# An antibody Fv against the UPF0102 protein CVT93_04115

The binder covered a surface made of a proline-containing loop, a short helix, neighbouring strands and the loop that follows them near the C terminus. This patch of the target, the UPF0102 protein CVT93_04115 from unclassified Bacteroidota, mixed phenylalanines and aliphatic side chains with acidic residues and exposed backbone. All structures here were modelled, and all effects on binding were computed from those models rather than measured.

Target sequence: MMQRSDRGETGRIGEREAERFLHKEGLKTLDKNWRAGHREIDLIMEGVDGIHFVEVRTLRVPNIHEPFESITRKKQMLLMSAARAYLASRRLYNEAIFDIVSVVLNGDKAEIQYFPDAFSPDW

Starting Fv: VH: EVQLVESGGGVVQPGRSLRLSCAASEFDSNSGFSHWVRQAPGKGLEWVALILNLGNIQYYADSVKGRFTISRDNSKNTLYLQMNSLRAEDTAVYYCARIQGLKGRFIQGMYVWGQGTTVTVSS VL: EIVMTQSPAFMSATPGDKVNISCKASQDIDEILNWYQQKPGEAAIFIIQEASVRIPGISPRFSGSGYGTDFTLTINNIESEDAAYYFCLQAYKLPRTFGGGTKVEIK

Predicted starting complex, target first:
């Protein structure tokens, strides 16, 4: 069983790998681990098409879910609520785009799966 | 919209090899995990193997480990299953399956299935 | 490996019935359980994801519930076209494992 400190380090590795990947995709980091109350966003990136609000999932073999299997509609709504708060706090009017990045670790190997524009706000 | 077509099944003697292919009808960069699932005559479904989108991470059921190799060629949008040292208990219909990503939403899990290809291993 | 136990293995139903199919996991899998429908000679169809979320296009007569180790697929107001095999699948960890299946016949 992975200890609590190992899960924290695994999450940091996943977020770093995701950010590095997204930089290669042409996005620029605006904020990381943004928090306001109970609302939390892993990565906030600027693209030519708008501001990408990114959920990062890091999984270690053999405890592997499909990229979206644990991202419920409730979680999507929370992320969208957080994005609205971020835009308001920065007085930004950019298009909001919601991405999922799955980082799968197997020993020293890593594989990124990128799902741009994975879900849309109702607003 | 994306269709999966399996091929390469046939009748072979125990100990022989077969290579199955699964071709996607359209390009889809959001393939997630790709799977092989099999079904013996009159029996239930058995998960066989998966491979991630870039092909660097694979995982196998114990029943096939060491004998089967899953691989992919992303330039041809094709998934493969190399089956070596075939046994009578490998007789089954083999399906490929994967997620389908749609802009603005994703259907998780094994959503898209092919129609299957039959492998019969007998003396 | 996680063992998925389905019950019953077989059942008959009359059109209009409400039927329940049980799936039990040998260990806690949270809600990460999927349900599939398979008609003879065909590939499976994904019907319920994550225990309770209906796949788009699937009839609202289908519903799912459960968390941890005990899960249920419910078919309300069953119709003749629902005659099929039903399988649960845990997608919590590798290797993926299916339940043994439940054959549903309509009289």
């Amino acid at each position: 069983m992975m200890q609590r400190s190992d899960r924290g380090e695994t999450g940091r590795i996943g977020e770093r790998e995701a950010e590095r990947f997204l930089h290669k995709e042409g996005l620029k980091t605006l904020d990381k681990n943004w928090r306001a109350g109970h609302r939390e966003i892993d990565l906030i990136m600027e693209g030519v098409d708008g501001i990408h609000f990114v959920e990062v999932r890091t999984l270690r073999v053999p405890n592997i879910h499909e990229p979206f299997e644990s991202i419920t509609r409730k979680k999507q709504m929370l992320l969208m609520s957080a994005a609205r708060a971020y835009l308001a706090s920065r007085r930004l009017y950019n298009e909001a785009i919601f991405d999922i990045v799955s980082v799968v670790l197997n020993g020293d190997k890593a594989e990124i799966q990128y799902f741009p524009d994975a879900f849309s706000p109702d607003w | 919209e994306v269709q999966l077509v399996e091929s390469g099944g046939g009748v072979v003697q125990p100990g022989r090899s077969l290579r199955l292919s699964c071709a996607a009808s359209e390009f889809d960069s959001n393939s997630g995990f790709s799977h092989w699932v099999r079904q013996a005559p009159g029996k239930g479904l058995e998960w066989v193997a998966l491979i991630l989108n870039l092909g660097n991470i694979q995982y196998y059921a114990d029943s096939v480990k060491g004998r089967f190799t899953i691989s992919r060629d992303n330039s041809k949008n094709t998934l493969y299953l190399q089956m070596n040292s075939l046994r009578a208990e490998d007789t089954a219909v083999y399906y490929c399956a994967r997620i389908q990503g749609l802009k603005g939403r994703f259907i998780q899990g094994m959503y898209v299935w092919g129609q299957g290809t039959t492998v019969t291993v007998s003396s | 490996e996680i063992v998925m136990t389905q019950s019953p293995a077989f059942m008959s139903a009359t059109p209009g019935d409400k039927v329940n199919i049980s799936c039990k996991a040998s260990q806690d899998i949270d809600e990460i359980l999927n349900w599939y429908q398979q008609k003879p000679g065909e590939a499976a169809i994904f019907i319920i994801q994550e225990a309770s979320v209906r796949i788009p296009g699937i009839s609202p007569r289908f519903s799912g519930s459960g968390y941890g180790t005990d899960f249920t697929l419910t078919i309300n107001n069953i119709e003749s076209e629902d005659a099929a095999y039903y399988f649960c699948l845990q997608a919590y960890k590798l290797p993926r494992t299916f339940g043994g299946g439940t054959k549903v016949e309509i009289k």

Binder residues are marked HC (heavy chain) or LC (light chain), and residues without either mark belong to the target. Numbering runs sequentially along each chain and follows no antibody scheme. Each mutant was made from, and compared with, the best design so far, called the working design.

## The target's loop, helix and F115

LC Y92L ranked about level with the starting design. The tyrosine, in CDR-L3, had used its backbone to hydrogen-bond to target H65, whereas the leucine packed against that histidine. Elsewhere, HC N30 lost its packing with F115, and HC Q108 its packing with E69. The ring appeared dispensable, but leucine offered no net gain and was not kept.

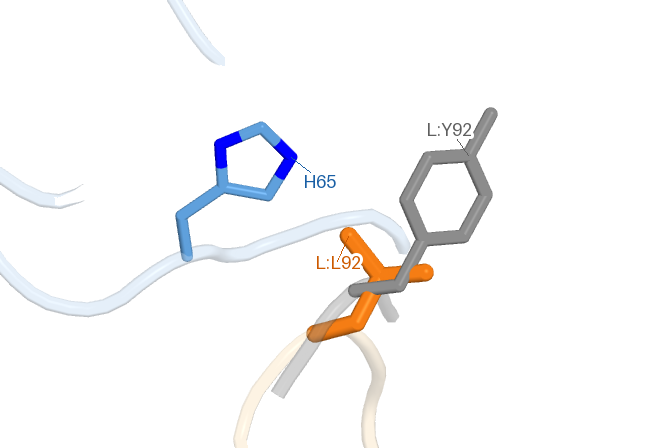
LC Y92L beside target H65, with the old side chain in gray, the new one in orange and the target in blue. Dashes in these pictures mark polar contacts in a single prediction; only those that persist from model to model count as bonds in the text.

HC Q108F came out ahead in the prediction. The glutamine, in CDR-H3, had lain against target F68 and E69 and hydrogen-bonded to their backbone. The phenylalanine gave up those bonds and settled against P67, F68 and F115, while HC F106 lost contact with F68. A proline and two aromatic rings make a largely nonpolar surface, which probably suited another ring better than an amide. This mutant became the working design.

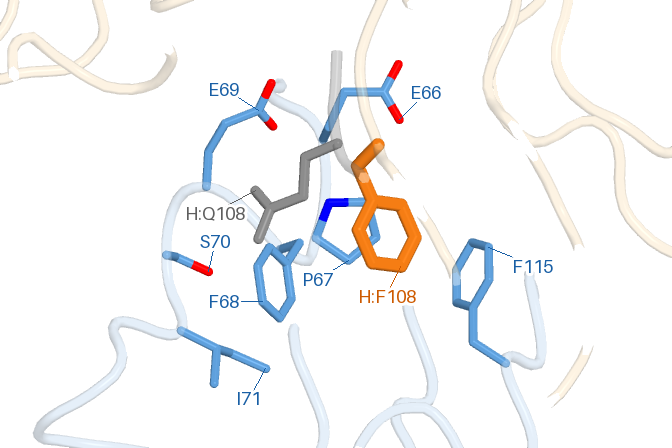
HC Q108F among target P67, F68, E69, I71 and F115.

HC N30P left computed binding essentially unchanged. In the working design, this CDR-H1 asparagine hydrogen-bonded to the backbone of target Y114 and touched F115. Proline made no lasting contact, but the adjacent HC S31 took over both interactions, and LC K93 reached P62. That handover may explain why the loss was tolerated. The asparagine stayed.

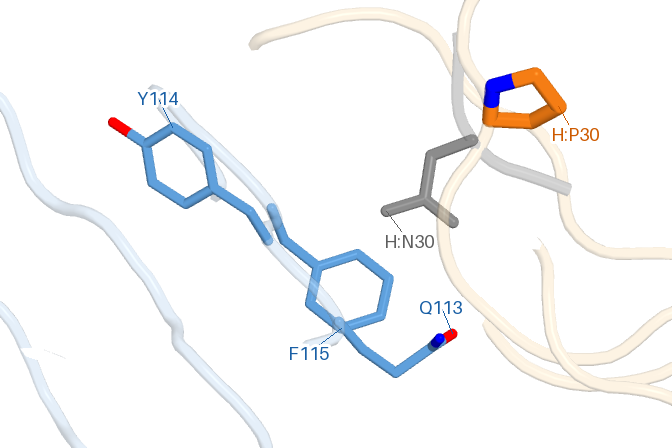
HC N30P near target Q113, Y114 and F115.

## CDR-H3 and CDR-L3

The mutant combining HC G104Q and LC L94G ranked far lower, and its placement on the target could not be modelled with confidence. Beforehand, HC G104 had shared a backbone-to-backbone hydrogen bond with target D117. LC L94 had made the same kind of bond with P62 while resting on P62 and I64. Replacing a glycine restricts a loop, and introducing one removes packing and adds flexibility, so either edit could have hurt. Without a reliable pose the cause remained open, and both were dropped.

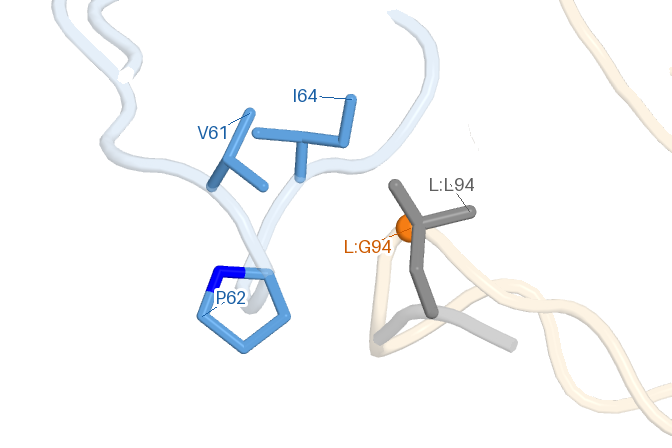
LC L94G with target V61, P62 and I64, the mutant laid onto the earlier design's pose.

With HC F106L and HC G109D together, computed binding went down. HC F106 had covered target F115, P116 and A118, but the leucine only grazed I71 and Q76. The glycine's faint contact with E66 gave way to an aspartate with no stable partner, and HC F108 came off F115. Reduced aromatic packing and repulsion between the aspartate and E66 were both plausible causes, which this mutant could not separate. Neither edit was retained.

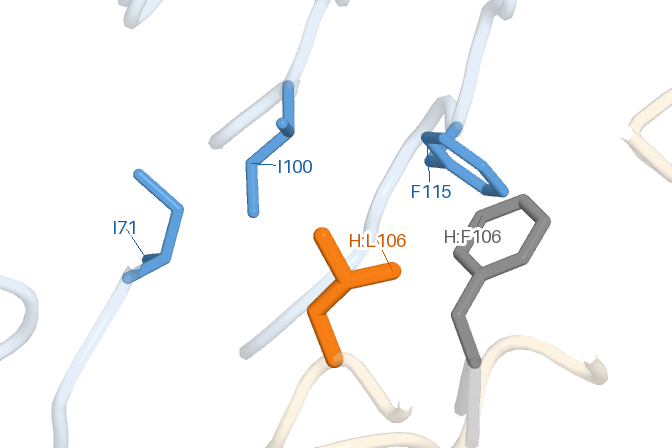
HC F106L with target I71, I100 and F115, the old binder laid onto the new pose.

## CDR-H2 on the target's strands

HC G55M was inferior by the score. The glycine's backbone had hydrogen-bonded to target E111, while methionine instead lay across V104, N106 and E111, and the pose shifted. Some packing appeared elsewhere, including HC Y59 against I64, but HC L52 and HC N53 lost their interactions with E111 and HC N30 left F115. The added bulk seemed to disturb the loop's fit around the glutamate, and the edit was set aside.

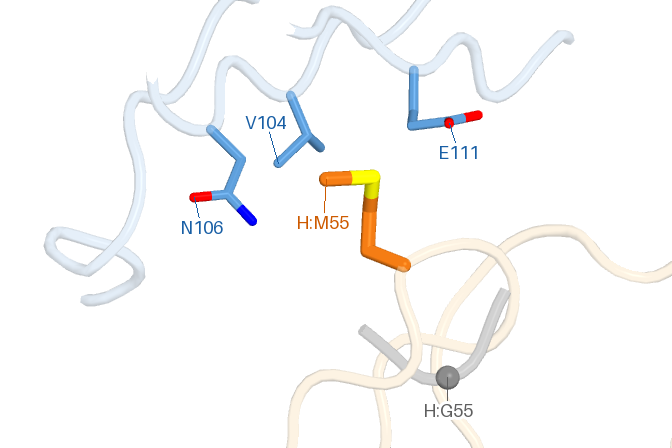
HC G55M with target V104, N106 and E111, the old binder laid onto the new pose.

## The light chain along the helix and loop

LC E50M was expected to enhance affinity. The CDR-L2 glutamate had touched target E69 and hydrogen-bonded to its backbone, whereas methionine packed against both F68 and E69. LC K93 also gained contact with P62, and HC N30 lost F115. The edit removed a negative charge beside an acidic residue and brought a flexible, nonpolar chain up to an aromatic ring, and either effect could have helped. It joined HC Q108F in the working design.

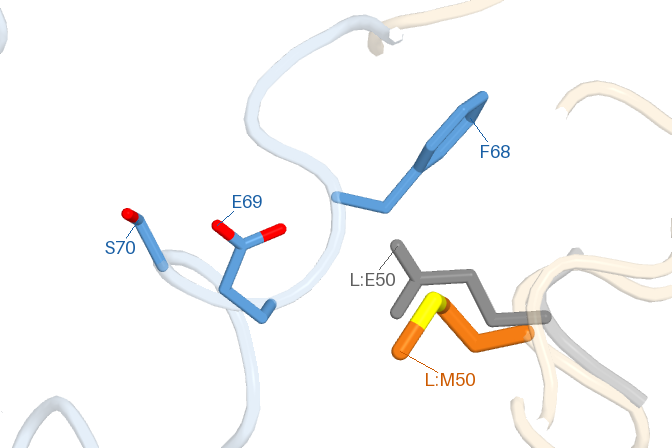
LC E50M beside target F68, E69 and S70.

LC K93T made no appreciable difference to the ranking. The CDR-L3 lysine had leaned on target P62, and threonine exchanged this for hydrogen bonds to the P62 backbone and to N63. Such bonds compete with water, which may be why they brought no predicted advantage. The lysine remained.

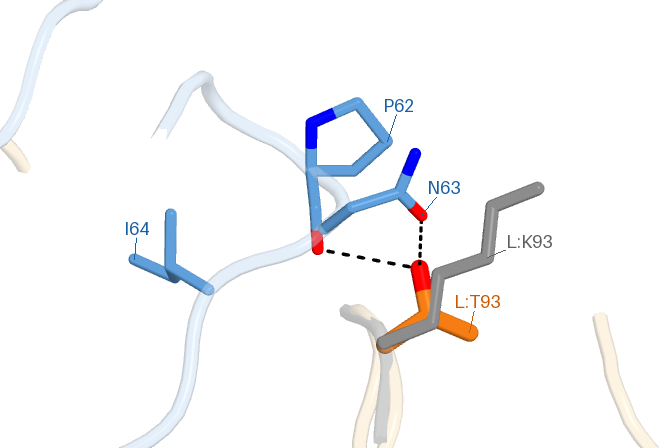
LC K93T next to target P62, N63 and I64.

## Along the CDR-H3 loop

HC G104Y came out behind in the prediction. The glycine's backbone bond to target D117 disappeared, and the tyrosine found no consistent partner. New contacts formed, including HC L102 with F115 and HC R105 with A118, but HC F33 lost its packing on H65 and E66, and HC L52 left Q113. This suggested that the loop had to rearrange to accommodate a large side chain. The working design kept its glycine.

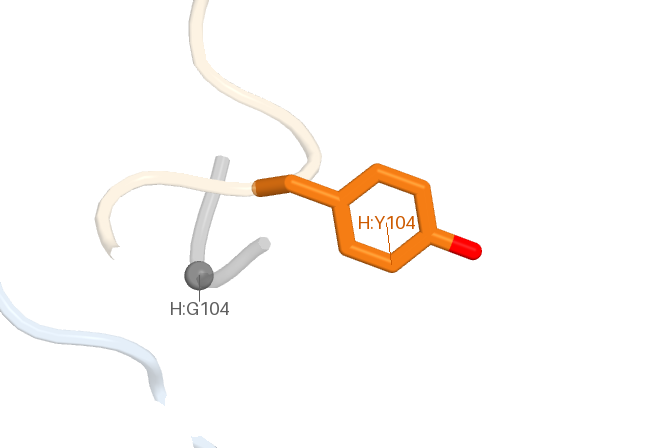
HC G104Y, the old binder laid onto the new pose, with no target residue close enough to be drawn.

HC G101H was far inferior by the score. Neither residue held a steady contact with the target, yet the mutant lost the bond between HC G104 and D117, as well as the packing of LC K93 on P62. These losses did not obviously account for so large a drop. The glycine may have permitted a loop shape that histidine could not, and it was left in place.

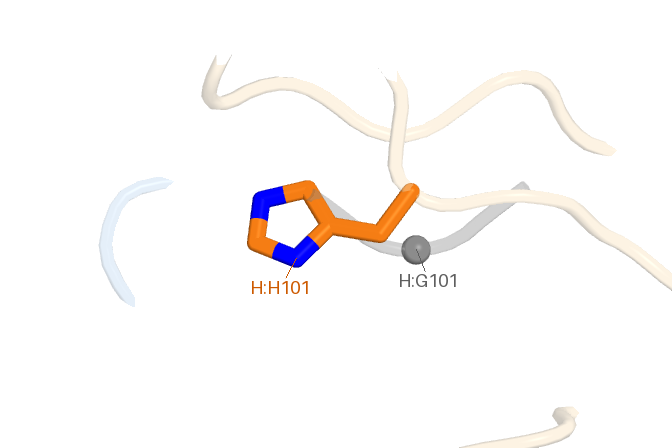
HC G101H, with no target residue near enough to be shown.

HC F108Y ranked lower. In the working design, the phenylalanine touched target E66, P67, F68 and F115, of which tyrosine kept only P67 and F115. HC F33 also lost H65, and LC M50 lost E69. Since the rings differ by a single hydroxyl, the site probably had little tolerance for its polarity or extra length. Phenylalanine, now preferred over both glutamine and tyrosine, stayed.

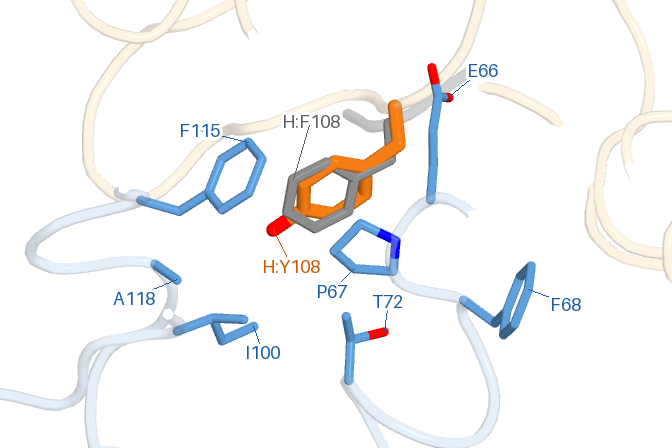
HC F108Y among target E66, P67, F68 and F115.

## CDR-H2 around V104 and E111

HC I57V was expected to reduce affinity. The isoleucine had spanned target V104 and N106, while the shorter valine met V61 and V104. HC N30 regained F115, but HC F33 lost H65, LC Q49 lost F68, and the backbone of HC G109 no longer bonded to E66. The extra carbon of isoleucine may have helped seat the wider interface. The edit was discarded.

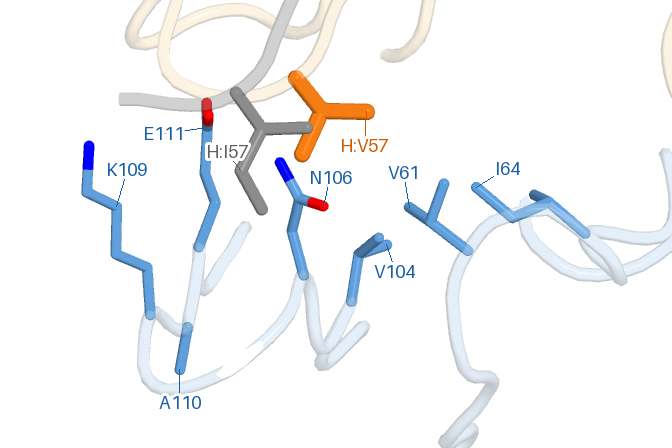
HC I57V near target V61, I64, V104, N106 and E111.

Computed binding fell sharply with HC L52H. Histidine preserved the leucine's packing against target V104, E111 and Q113, and even added hydrogen bonds to E111 and Q113. However, the backbone of HC N53 lost its bond to E111, and HC F33 came away from H65 and Q113. A rigid, polar ring was perhaps costly to bury here and may have competed with the loop backbone for E111. Leucine was retained.

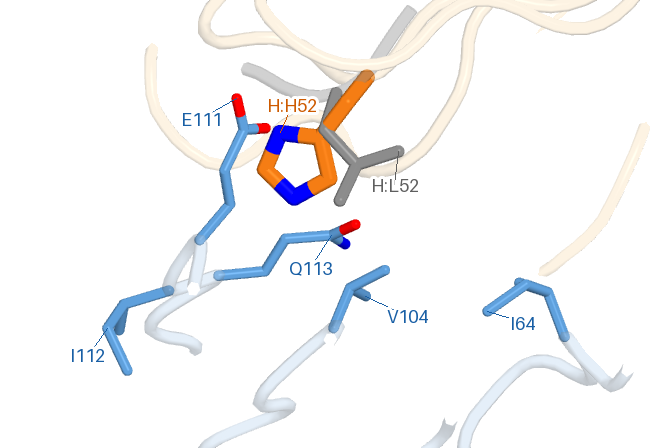
HC L52H facing target I64, V104, E111 and Q113.

## The CDR3 loops near I64, F115 and D117

The mutant carrying HC I99L and LC R96Y was superior by the score. Leucine packed against target F115 as isoleucine had, and tyrosine hydrogen-bonded to the I64 backbone as arginine had. Elsewhere, HC N30 gained a bond to the Y114 backbone and LC K93 reached N63, while HC F106 lost P116. The unchanged direct contacts did not explain the gain. Leucine may have fitted better, or a neutral tyrosine may have been easier to bury than arginine, but neither edit was tested alone. Both entered the working design.

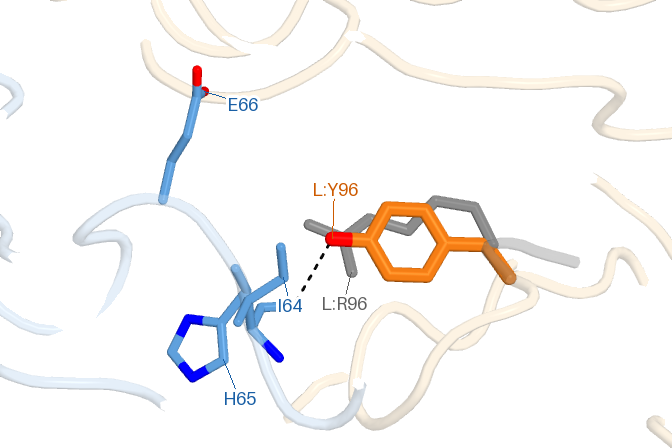
LC R96Y beside target I64, H65 and E66.

HC G104Y, repeated on this new background, came out far behind in the prediction. Again the backbone bond to target D117 was lost and tyrosine made no stable contact. The pose shifted, with HC G55, HC N56 and HC I57 gaining interactions with E111, while HC G32 and HC L52 lost Q113 and HC F106 lost F115. Two backgrounds thus pointed to a loop geometry that favored glycine, and the edit was dropped.

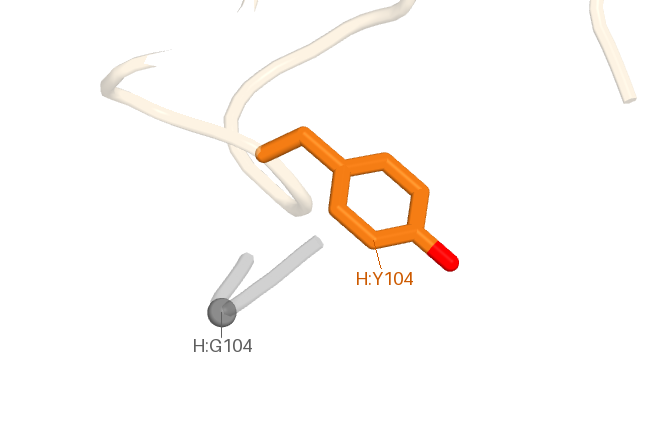
HC G104Y with the old binder laid onto the new pose and no target residue within drawing distance.

## The whole interface

The best design carried HC I99L, HC Q108F, LC E50M and LC R96Y. It ranked far higher than the starting Fv, and its interface was predicted with confidence.

Final Fv: VH: EVQLVESGGGVVQPGRSLRLSCAASEFDSNSGFSHWVRQAPGKGLEWVALILNLGNIQYYADSVKGRFTISRDNSKNTLYLQMNSLRAEDTAVYYCARLQGLKGRFIFGMYVWGQGTTVTVSS VL: EIVMTQSPAFMSATPGDKVNISCKASQDIDEILNWYQQKPGEAAIFIIQMASVRIPGISPRFSGSGYGTDFTLTINNIESEDAAYYFCLQAYKLPYTFGGGTKVEIK

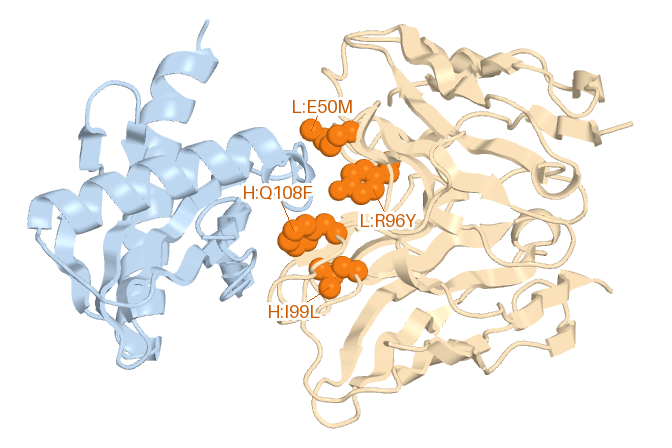
The final complex, with the target in pale blue, the binder in pale orange and side chains that differ from the start as orange spheres.

The predictions favored nonpolar cover over target P67, F68 and F115, most clearly from phenylalanine at HC 108 and methionine at LC 50. Leucine at HC 99 and tyrosine at LC 96 were favored as a pair. HC F106 on F115 and A118, and LC L94 on P62 and I64, also looked worth preserving, although each was changed only alongside another edit. On the strands, the models preferred aliphatic side chains, leucine at HC 52 and isoleucine at HC 57, with the CDR-H2 backbone free to hydrogen-bond to E111. HC 30, LC 92 and LC 93 each tolerated the one alternative tried.

The predictions argued against bulky replacements for the glycines at HC 55, 101 and 104, against a hydroxyl on the HC 108 ring, and against histidine at HC 52. On this surface they favored well-fitted hydrophobic side chains and intact backbone hydrogen bonds over additional polar side-chain contacts.